Interviewer: The target is a protein-tyrosine-phosphatase from Acidobacteriota, and the binder is a 70-residue minibinder. Here are the two starting sequences.
Target sequence: MTKGTKLHWVDGPWPGKLAVAARPRGGDWLEDEIASWHGAGIDTVLSLLTPEEEQSLDLANEASEVKARGMDFMQLPIPDREVPGSETEVSAALEKLNSKLASGRNVIVHCRQGVGRSGLVAACLLVTNGLDAKTAVKNISAARGVAIPETKEQRQWIDHYAAVLTSTK
Starting binder sequence: QQQQQRLEAVQRKLRATADYAINERGITDLQIIKRALDEAAPPSDEMSDEEMQAQQQIFKQVKEYHQRQQ

The predicted pose of the binder on its target:
Amino acid sequence: MTKGTKLHWVDGPWPGKLAVAARPRGGDWLEDEIASWHGAGIDTVLSLLTPEEEQSLDLANEASEVKARGMDFMQLPIPDREVPGSETEVSAALEKLNSKLASGRNVIVHCRQGVGRSGLVAACLLVTNGLDAKTAVKNISAARGVAIPETKEQRQWIDHYAAVLTSTK
Amino acid sequence: QQQQQRLEAVQRKLRATADYAINERGITDLQIIKRALDEAAPPSDEMSDEEMQAQQQIFKQVKEYHQRQQ
């Protein structure tokens, strides 16, 4: 059996488990990558790749391969090294992920490298569950093994998201 | 510079691995060749997109060769 792309498990307050990762290998490797996720207990995949990235990385079949194994596939495209265009879309995705994790299901969030965009979304998920932005970033960075996110704008987006949540409470 | 040298080294290793499997060992089973390529350049956090695409590109060439032999 081929080895899959590494999963970076993030501690959280759920019975389910959250992982961040780089994108799966595409083309002839994609089936093996998805099988590896399935074997690791992943129930739900959230891809942050754009349609252009899906095509160029030979990942056009990712959704169908995930669904073929009885797993759920979600998409929230964010351009590489950029921030989400809509707080509402991020909040909706995080609500779905939180529901899955609360029910004991395991979730993977991936972008291209598993650092910038995935770090942003994972950090915001922890913030939604009560962590402050600094602690969320520290915990995701420790899980990933490198500092996350990738850009100052991405970090500022996490901070803004946390501030908005605080002011609405 | 260092990333480009790493990419070229990975490409050379993968080509040599495929060439050895096909031409020296006479292997035709695509899954055996795919596994050999995995062992030669296993996925890691340090592997760039270009390095991962090198595996895919070389295996595509192997599949094209295999199809011509059928």
How does the starting design sit?

Designer: Its second and third helices, and the loop between them, face the target; the first helix makes no listed contact. On helix 2, binder Lys34 pairs its charge with target Asp32 in a salt bridge, while Leu37 and Asp38 lie against target Trp29. In the loop, binder Asp45 pairs with target Arg144. On helix 3, Asp49 meets target Arg23 and Arg112, and Gln56 rests on target Gly26 and Trp29. Nothing here is measured in a lab: the structures are computed, and each effect is called from how a structure prediction model scores the interface.

Interviewer: The first round combines Lys34→Ser + Asp45→Ser + Gln56→Asn, touching helix 2, the loop and helix 3. What happens?

Designer: Predicted affinity is far lower, so the starting design remains the current lead. Lys34 also hydrogen-bonds to the backbone of target Asp28, and Asp45 to target His8. The model finds no reliable placement for the variant, so its new contacts can't be read. A likely factor is that serine carries no charge, which would cost both salt bridges. The share of each replacement stays unknown.

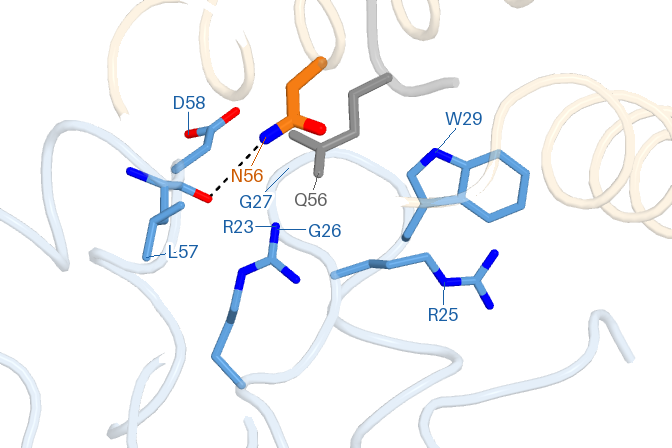
Close-up of Gln56→Asn, with the old side chain in gray, the new one in orange and target residues Arg23, Arg25, Gly26, Gly27, Trp29, Leu57 and Asp58 in blue. The close-ups each come from a single predicted structure, whose polar contacts are dashed; a bond that most other predictions lack is treated as absent in the text.

Interviewer: Next comes Asp38→Gln + Gln55→Arg + Phe59→Glu, one on helix 2 and two on helix 3.

Designer: This round is predicted to diminish binding severely, and the lead stands. Before it, Asp38 forms a salt bridge with target Arg25, Gln55 hydrogen-bonds to that same arginine, and Phe59 packs against target Asp28. Afterwards the modelled pose is too uncertain to interpret. One plausible problem is Glu59, which brings a negative charge towards the negative Asp28. The three effects can't be separated.

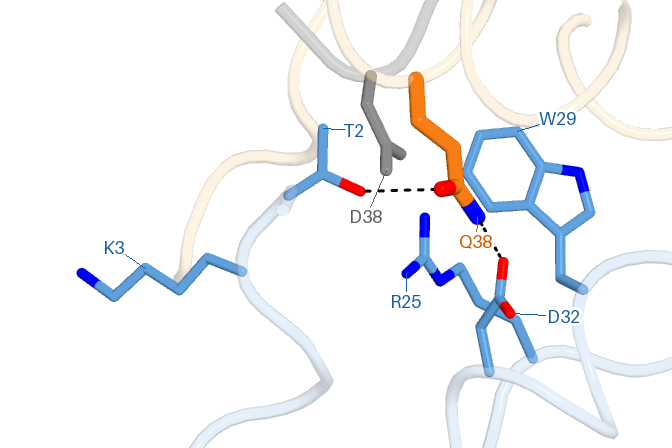
Close-up of Asp38→Gln, with target residues Thr2, Lys3, Arg25, Trp29 and Asp32.

Interviewer: Then a single replacement on helix 3, Gln56→Arg.

Designer: Predicted affinity is higher, and Arg56 is carried forward in a new current lead. Gln56 gives up its hydrogen bond to the backbone of target Gly26; Arg56 lies against target Trp29 and Asp58 instead. The positive arginine probably suits the negative Asp58. Elsewhere, binder Asp38 gains a hydrogen bond to target Trp29, and the backbone of binder Met47 gains one to target Arg23, while Gln55 loses its bond to target Arg25. As the only replacement, this one owns the gain.

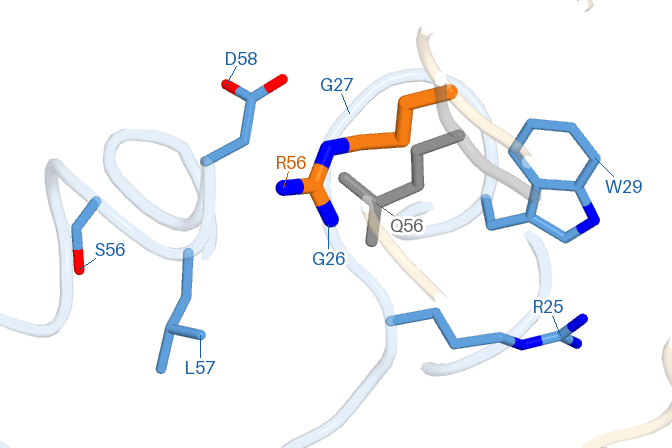
Close-up of Gln56→Arg, with target residues Arg25, Gly26, Gly27, Trp29, Ser56, Leu57 and Asp58.

Interviewer: On that lead, the next round tries Leu37→Ala + Asp38→Ser on helix 2, plus Met52→Tyr on helix 3.

Designer: Much weaker binding is predicted, so none of the three is kept. Leu37 covers target Trp29, Asp38 pairs with target Arg25, and Met52 packs against target Arg23 and Arg25. No trustworthy arrangement emerges for the replacements. Alanine is smaller than leucine and probably covers less of the tryptophan, but the round doesn't show how much that matters by itself.

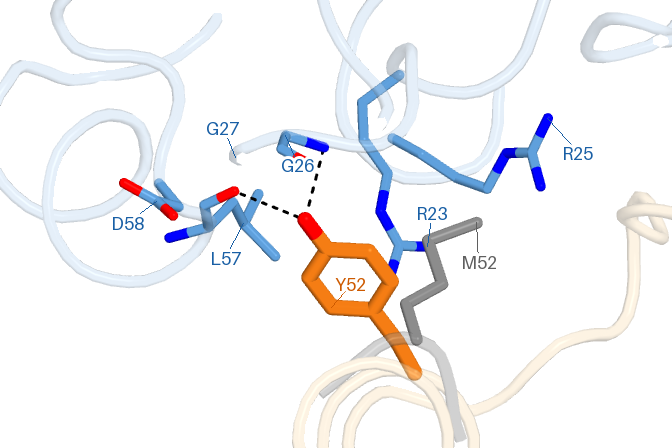
Close-up of Met52→Tyr, with target residues Arg23, Arg25, Gly26, Gly27, Leu57 and Asp58.

Interviewer: Now Arg35→Asn + Asp45→Glu, on helix 2 and in the loop.

Designer: Predicted affinity drops a long way, and the lead is unchanged. Arg35 only grazes target Met1 and Thr2, whereas Asp45 holds both His8 and Arg144 of the target. The variant's pose is unreliable. Glutamate keeps the negative charge but is longer, so it may not fit where aspartate does. Asparagine's part remains unresolved.

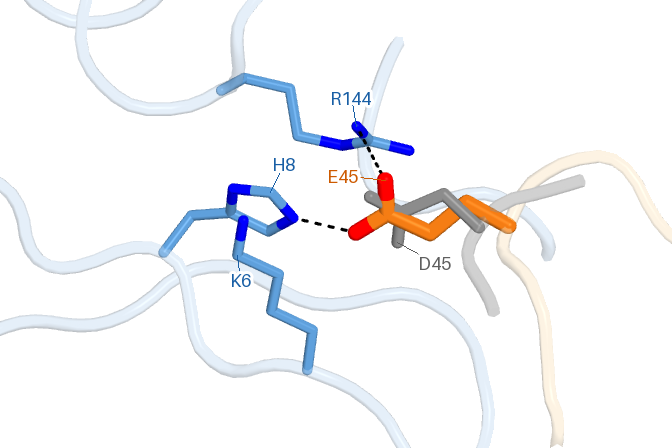
Close-up of Asp45→Glu, with target residues Lys6, His8 and Arg144.

Interviewer: A single replacement follows, Ile27→Thr, in the loop between the first two helices.

Designer: This one is predicted to diminish binding strongly, and it is dropped. Neither side chain has a lasting contact with the target, so the interface doesn't explain the loss. Threonine is more polar than isoleucine, which may disturb the binder's own packing; that is only an inference.

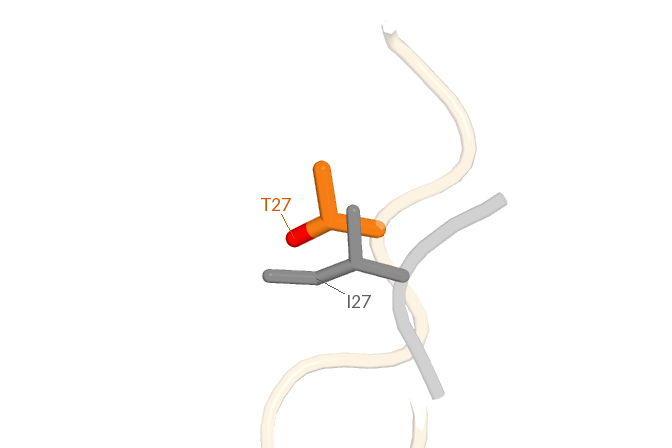
Close-up of Ile27→Thr, where no target residue is close enough to be drawn.

Interviewer: What about Asn23→Gln, alone near the end of helix 1?

Designer: Predicted affinity is essentially unchanged, and the replacement isn't carried forward. Position 23 makes no lasting target contact with either side chain. In the model, binder Asp38 loses its packing on target Thr2 and its hydrogen bond to target Trp29, yet the overall prediction hardly moves. Both side chains are polar and uncharged, which may be why the swap is tolerated.

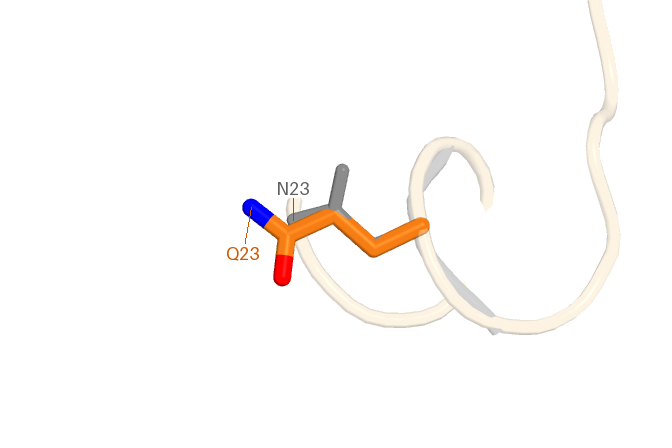
Close-up of Asn23→Gln, where no target residue is close enough to be drawn.

Interviewer: The next round is Asp38→Ala on helix 2 + Arg56→Trp on helix 3.

Designer: A large loss is predicted, leaving the current lead in place. Asp38 begins with its salt bridge to target Arg25, and Arg56 lies over target Trp29 and Asp58. The new contacts can't be trusted. Both replacements remove a charge that sits near an opposite one on the target, a reasonable but unproven explanation for the pair.

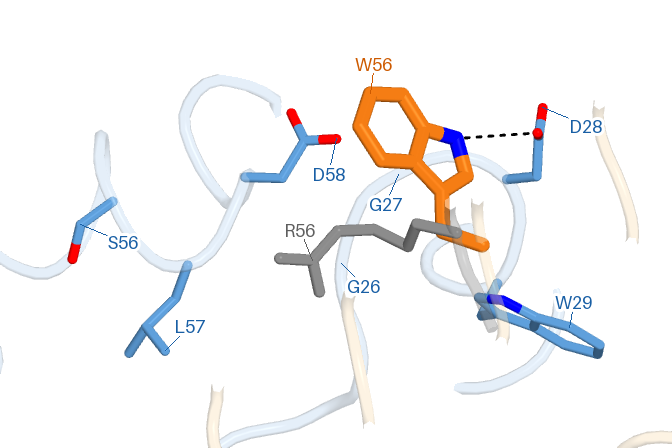
Close-up of Arg56→Trp, with target residues Gly26, Gly27, Asp28, Trp29, Ser56, Leu57 and Asp58.

Interviewer: Then Lys34→Gln + Met52→Glu + Gln55→Met, with the last two on helix 3.

Designer: Binding is predicted to be far weaker, and the lead survives. Lys34 loses its established role between target Asp28, Trp29 and Asp32; Met52 leaves target Arg23 and Arg25, and Gln55 leaves Trp29. What replaces those contacts is unclear. Neutral glutamine can't form lysine's salt bridge with Asp32, which probably hurts, though the other two changes may hurt as well.

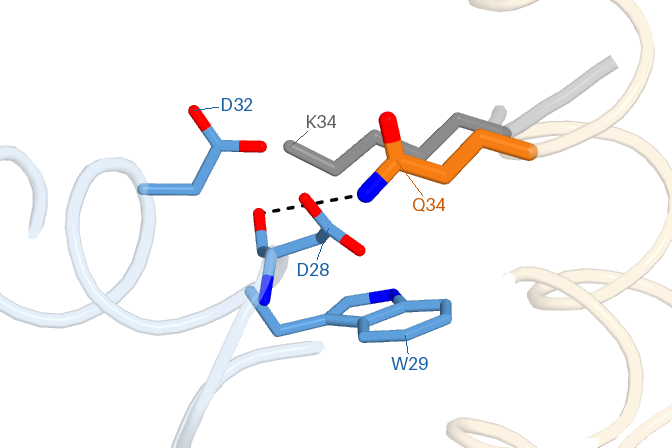
Close-up of Lys34→Gln, with target residues Asp28, Trp29 and Asp32.

Interviewer: Now Asp38→Thr + Met52→His + His66→Leu, the last towards the end of helix 3.

Designer: Together they are predicted to boost binding, and all three enter the current lead. Thr38 gives up the salt bridge to target Arg25 but still touches Thr2 and hydrogen-bonds to Trp29. His52 packs against target Arg25 and Trp29, and its side chain hydrogen-bonds to the backbone of Gly26. Position 66 has no lasting contact before or after. Histidine, being both aromatic and polar, plausibly suits this spot, but the gain belongs to the trio.

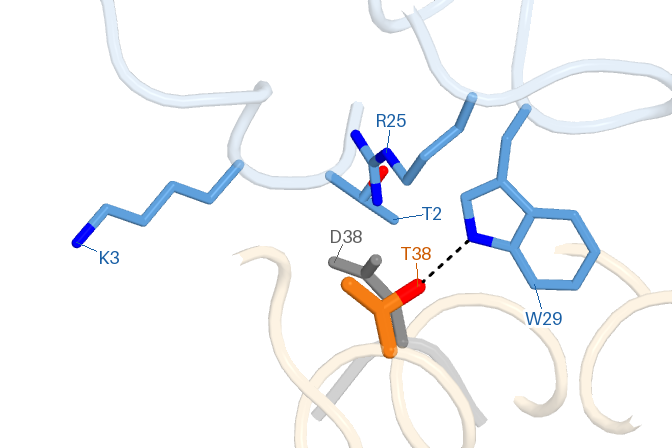
Close-up of Asp38→Thr, with target residues Thr2, Lys3, Arg25 and Trp29.

Interviewer: From there, Lys34→Ile + His52→Glu.

Designer: Predicted affinity is much lower; neither replacement stays. Lys34 loses its place beside target Asp32, and His52 its place by Gly26 and Trp29. The model offers no dependable pose. Isoleucine has no charge to offer Asp32, a probable cost. The negative Glu52 might seem attractive beside target Arg25, but this combination gives it no support.

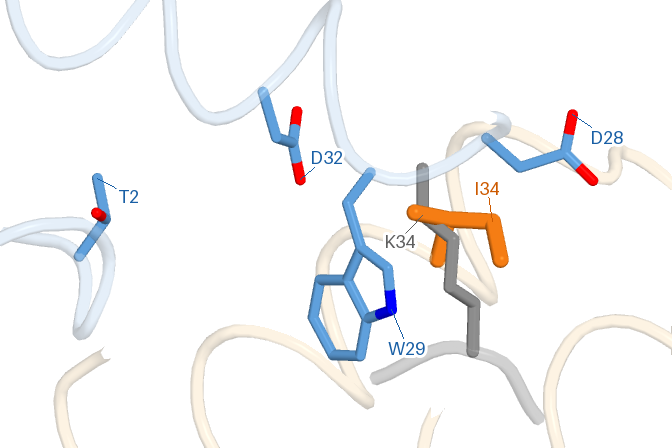
Close-up of Lys34→Ile, with target residues Thr2, Asp28, Trp29 and Asp32.

Interviewer: Next, Arg35→Met on helix 2 + Arg56→Lys on helix 3.

Designer: The pair is predicted to diminish binding markedly, so the lead keeps both arginines. Met35 actually packs against target Thr2, which Arg35 merely brushes. Lys56 retains the salt bridge to target Asp58 and the contact with Trp29, but loses Gly26. Lysine's smaller head group may cover less surface; even so, these contacts don't account for so large a fall.

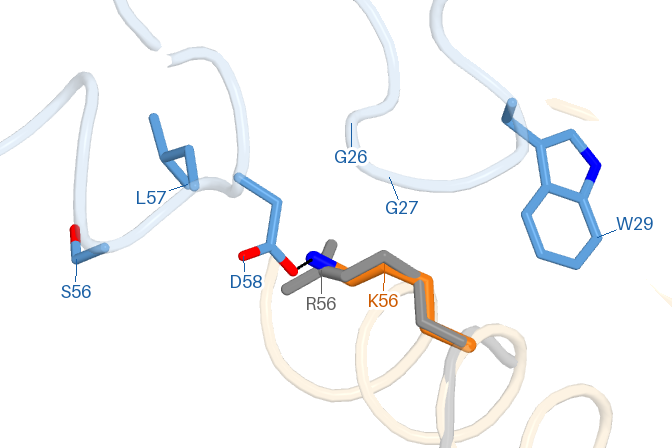
Close-up of Arg56→Lys, with target residues Gly26, Gly27, Trp29, Ser56, Leu57 and Asp58.

Interviewer: Then Lys34→Tyr + Asp45→Asn + Arg56→Gln.

Designer: Predicted affinity is far lower, and the lead holds. In that lead, these three residues form salt bridges with target Asp32, Arg144 and Asp58 respectively. The replacements are all uncharged, which likely removes those pairings, although the uncertain pose prevents a direct check. Nor can the damage be divided among them.

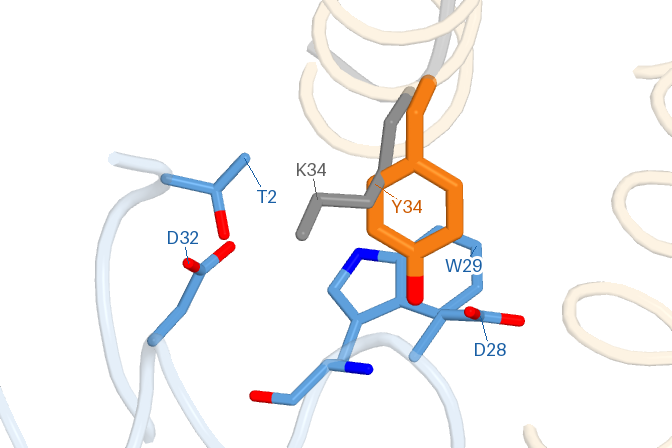
Close-up of Lys34→Tyr, with the variant laid onto the earlier design's pose and target residues Thr2, Asp28, Trp29 and Asp32.

Interviewer: Asp49→Gln + His52→Gln puts two glutamines on helix 3. How does it fare?

Designer: Badly: a steep loss is predicted, and both are rejected. Gln49 still touches target Leu57 and hydrogen-bonds to Arg112, but the salt bridges to Arg23 and Arg112 disappear. Gln52 makes only slight contact with target Arg23 and Arg25, losing Trp29 and the Gly26 backbone. Nearby, binder Pro43 comes away from target Gly4, Thr5 and Arg25. Losing the negative charge at 49 probably contributes, alongside the change at 52.

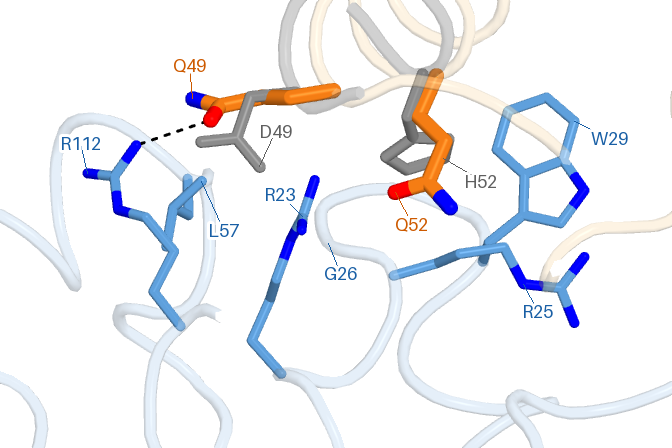
Close-up of Asp49→Gln + His52→Gln, with target residues Arg23, Arg25, Gly26, Trp29, Leu57 and Arg112.

Interviewer: Now a milder-looking pair, Lys34→Arg + Asp45→Asn.

Designer: Much weaker binding is again the prediction, and the lead doesn't change. Arg34 keeps the salt bridge to target Asp32 and its packing on Asp28 and Trp29, but not the hydrogen bond to the Asp28 backbone. Asn45 loses target His8 and Arg144 and settles against Lys6. Binder Pro43 also loses its contacts. The missing negative charge at 45 is a likely contributor, not an isolated cause.

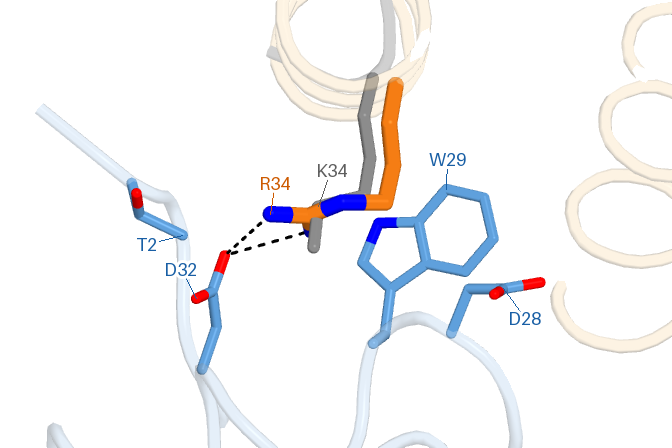
Close-up of Lys34→Arg, with target residues Thr2, Asp28, Trp29 and Asp32.

Interviewer: Next, Arg35→Gln on helix 2 + Gln53→Lys on helix 3.

Designer: Predicted affinity is higher, and both join the current lead. The contacts don't reveal why. Gln35 only skims target Met1 and Thr2, much as Arg35 skims Thr2, and position 53 has no lasting target contact either way. Binder Lys34 even loses its packing on target Asp28. The credit stays shared and the cause open.

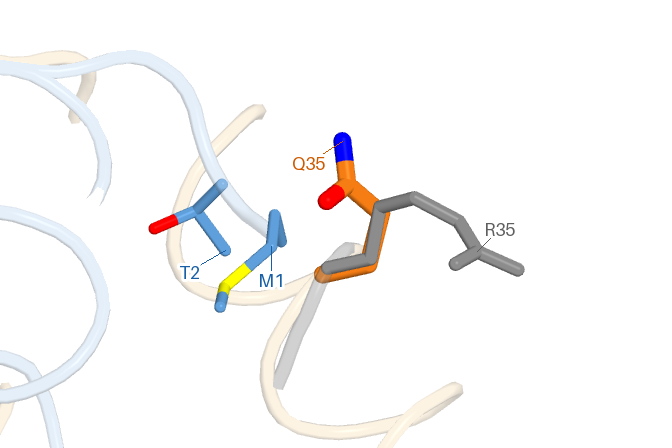
Close-up of Arg35→Gln, with target residues Met1 and Thr2.

Interviewer: And Lys34→Ile + Pro43→Arg, on helix 2 and in the loop?

Designer: This is predicted to diminish binding greatly, and the lead is kept. Lys34 starts with its salt bridge to target Asp32, and Pro43 packs against target Lys3, Gly4 and Arg25. The variant's own contacts are too uncertain to describe. Arg43 would place a positive charge near two others, so repulsion is a sensible suspicion, with the loss of Lys34 a second one.

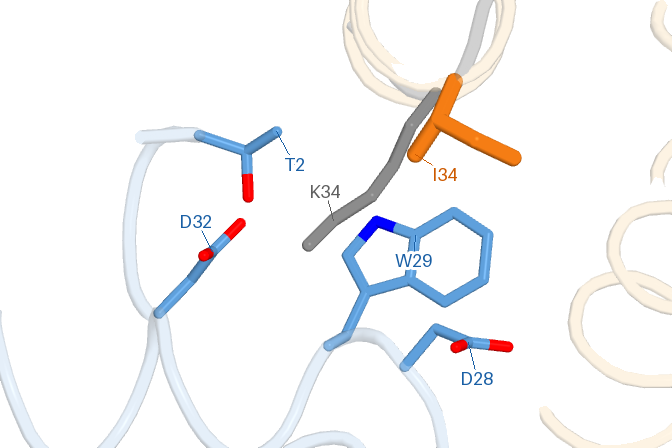
Close-up of Lys34→Ile, with the variant laid onto the earlier design's pose and target residues Thr2, Asp28, Trp29 and Asp32.

Interviewer: Where does that leave the design?

Designer: The last lead is the best of the run. It carries Arg35→Gln + Asp38→Thr + Met52→His + Gln53→Lys + Gln56→Arg + His66→Leu, and its predicted affinity is far higher than the start's.
Final binder sequence: QQQQQRLEAVQRKLRATADYAINERGITDLQIIKQALTEAAPPSDEMSDEEHKAQRQIFKQVKEYLQRQQ

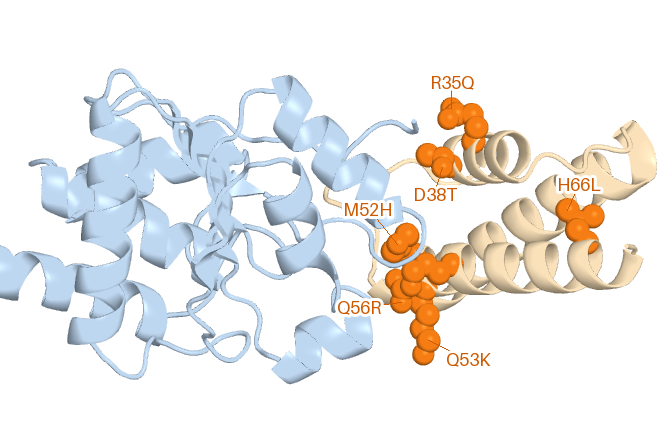
The whole final complex, with the target in pale blue, the binder in pale orange and the side chains that differ from the start as orange spheres.

Interviewer: So what does this target want from a binder?

Designer: The predictions favor matching its charges. Lysine at 34 faces target Asp32, and every round replacing it, even with arginine, falls sharply, though always alongside another change. Aspartate at 45 serves target His8 and Arg144; serine, asparagine and the longer glutamate all appear in losing combinations. Aspartate at 49 answers Arg23 and Arg112, with its one replacement tested only in a pair.

Around target Trp29, arginine at 56 has the clearest support, since it beats glutamine on its own. Histidine at 52 and threonine at 38 arrive in a winning trio, so their separate worth is unknown. Keeping Leu37, Gln55 and Phe59 is the cautious choice, as is keeping compact, uncharged Pro43 near target Lys3 and Arg25.

What to avoid is stripping charge from 34, 45 or 49, or placing negative charge near target Asp28. Contacts aren't everything, either: Ile27 touches nothing on the target, yet threonine there is predicted to be costly, while Asn23 tolerates glutamine.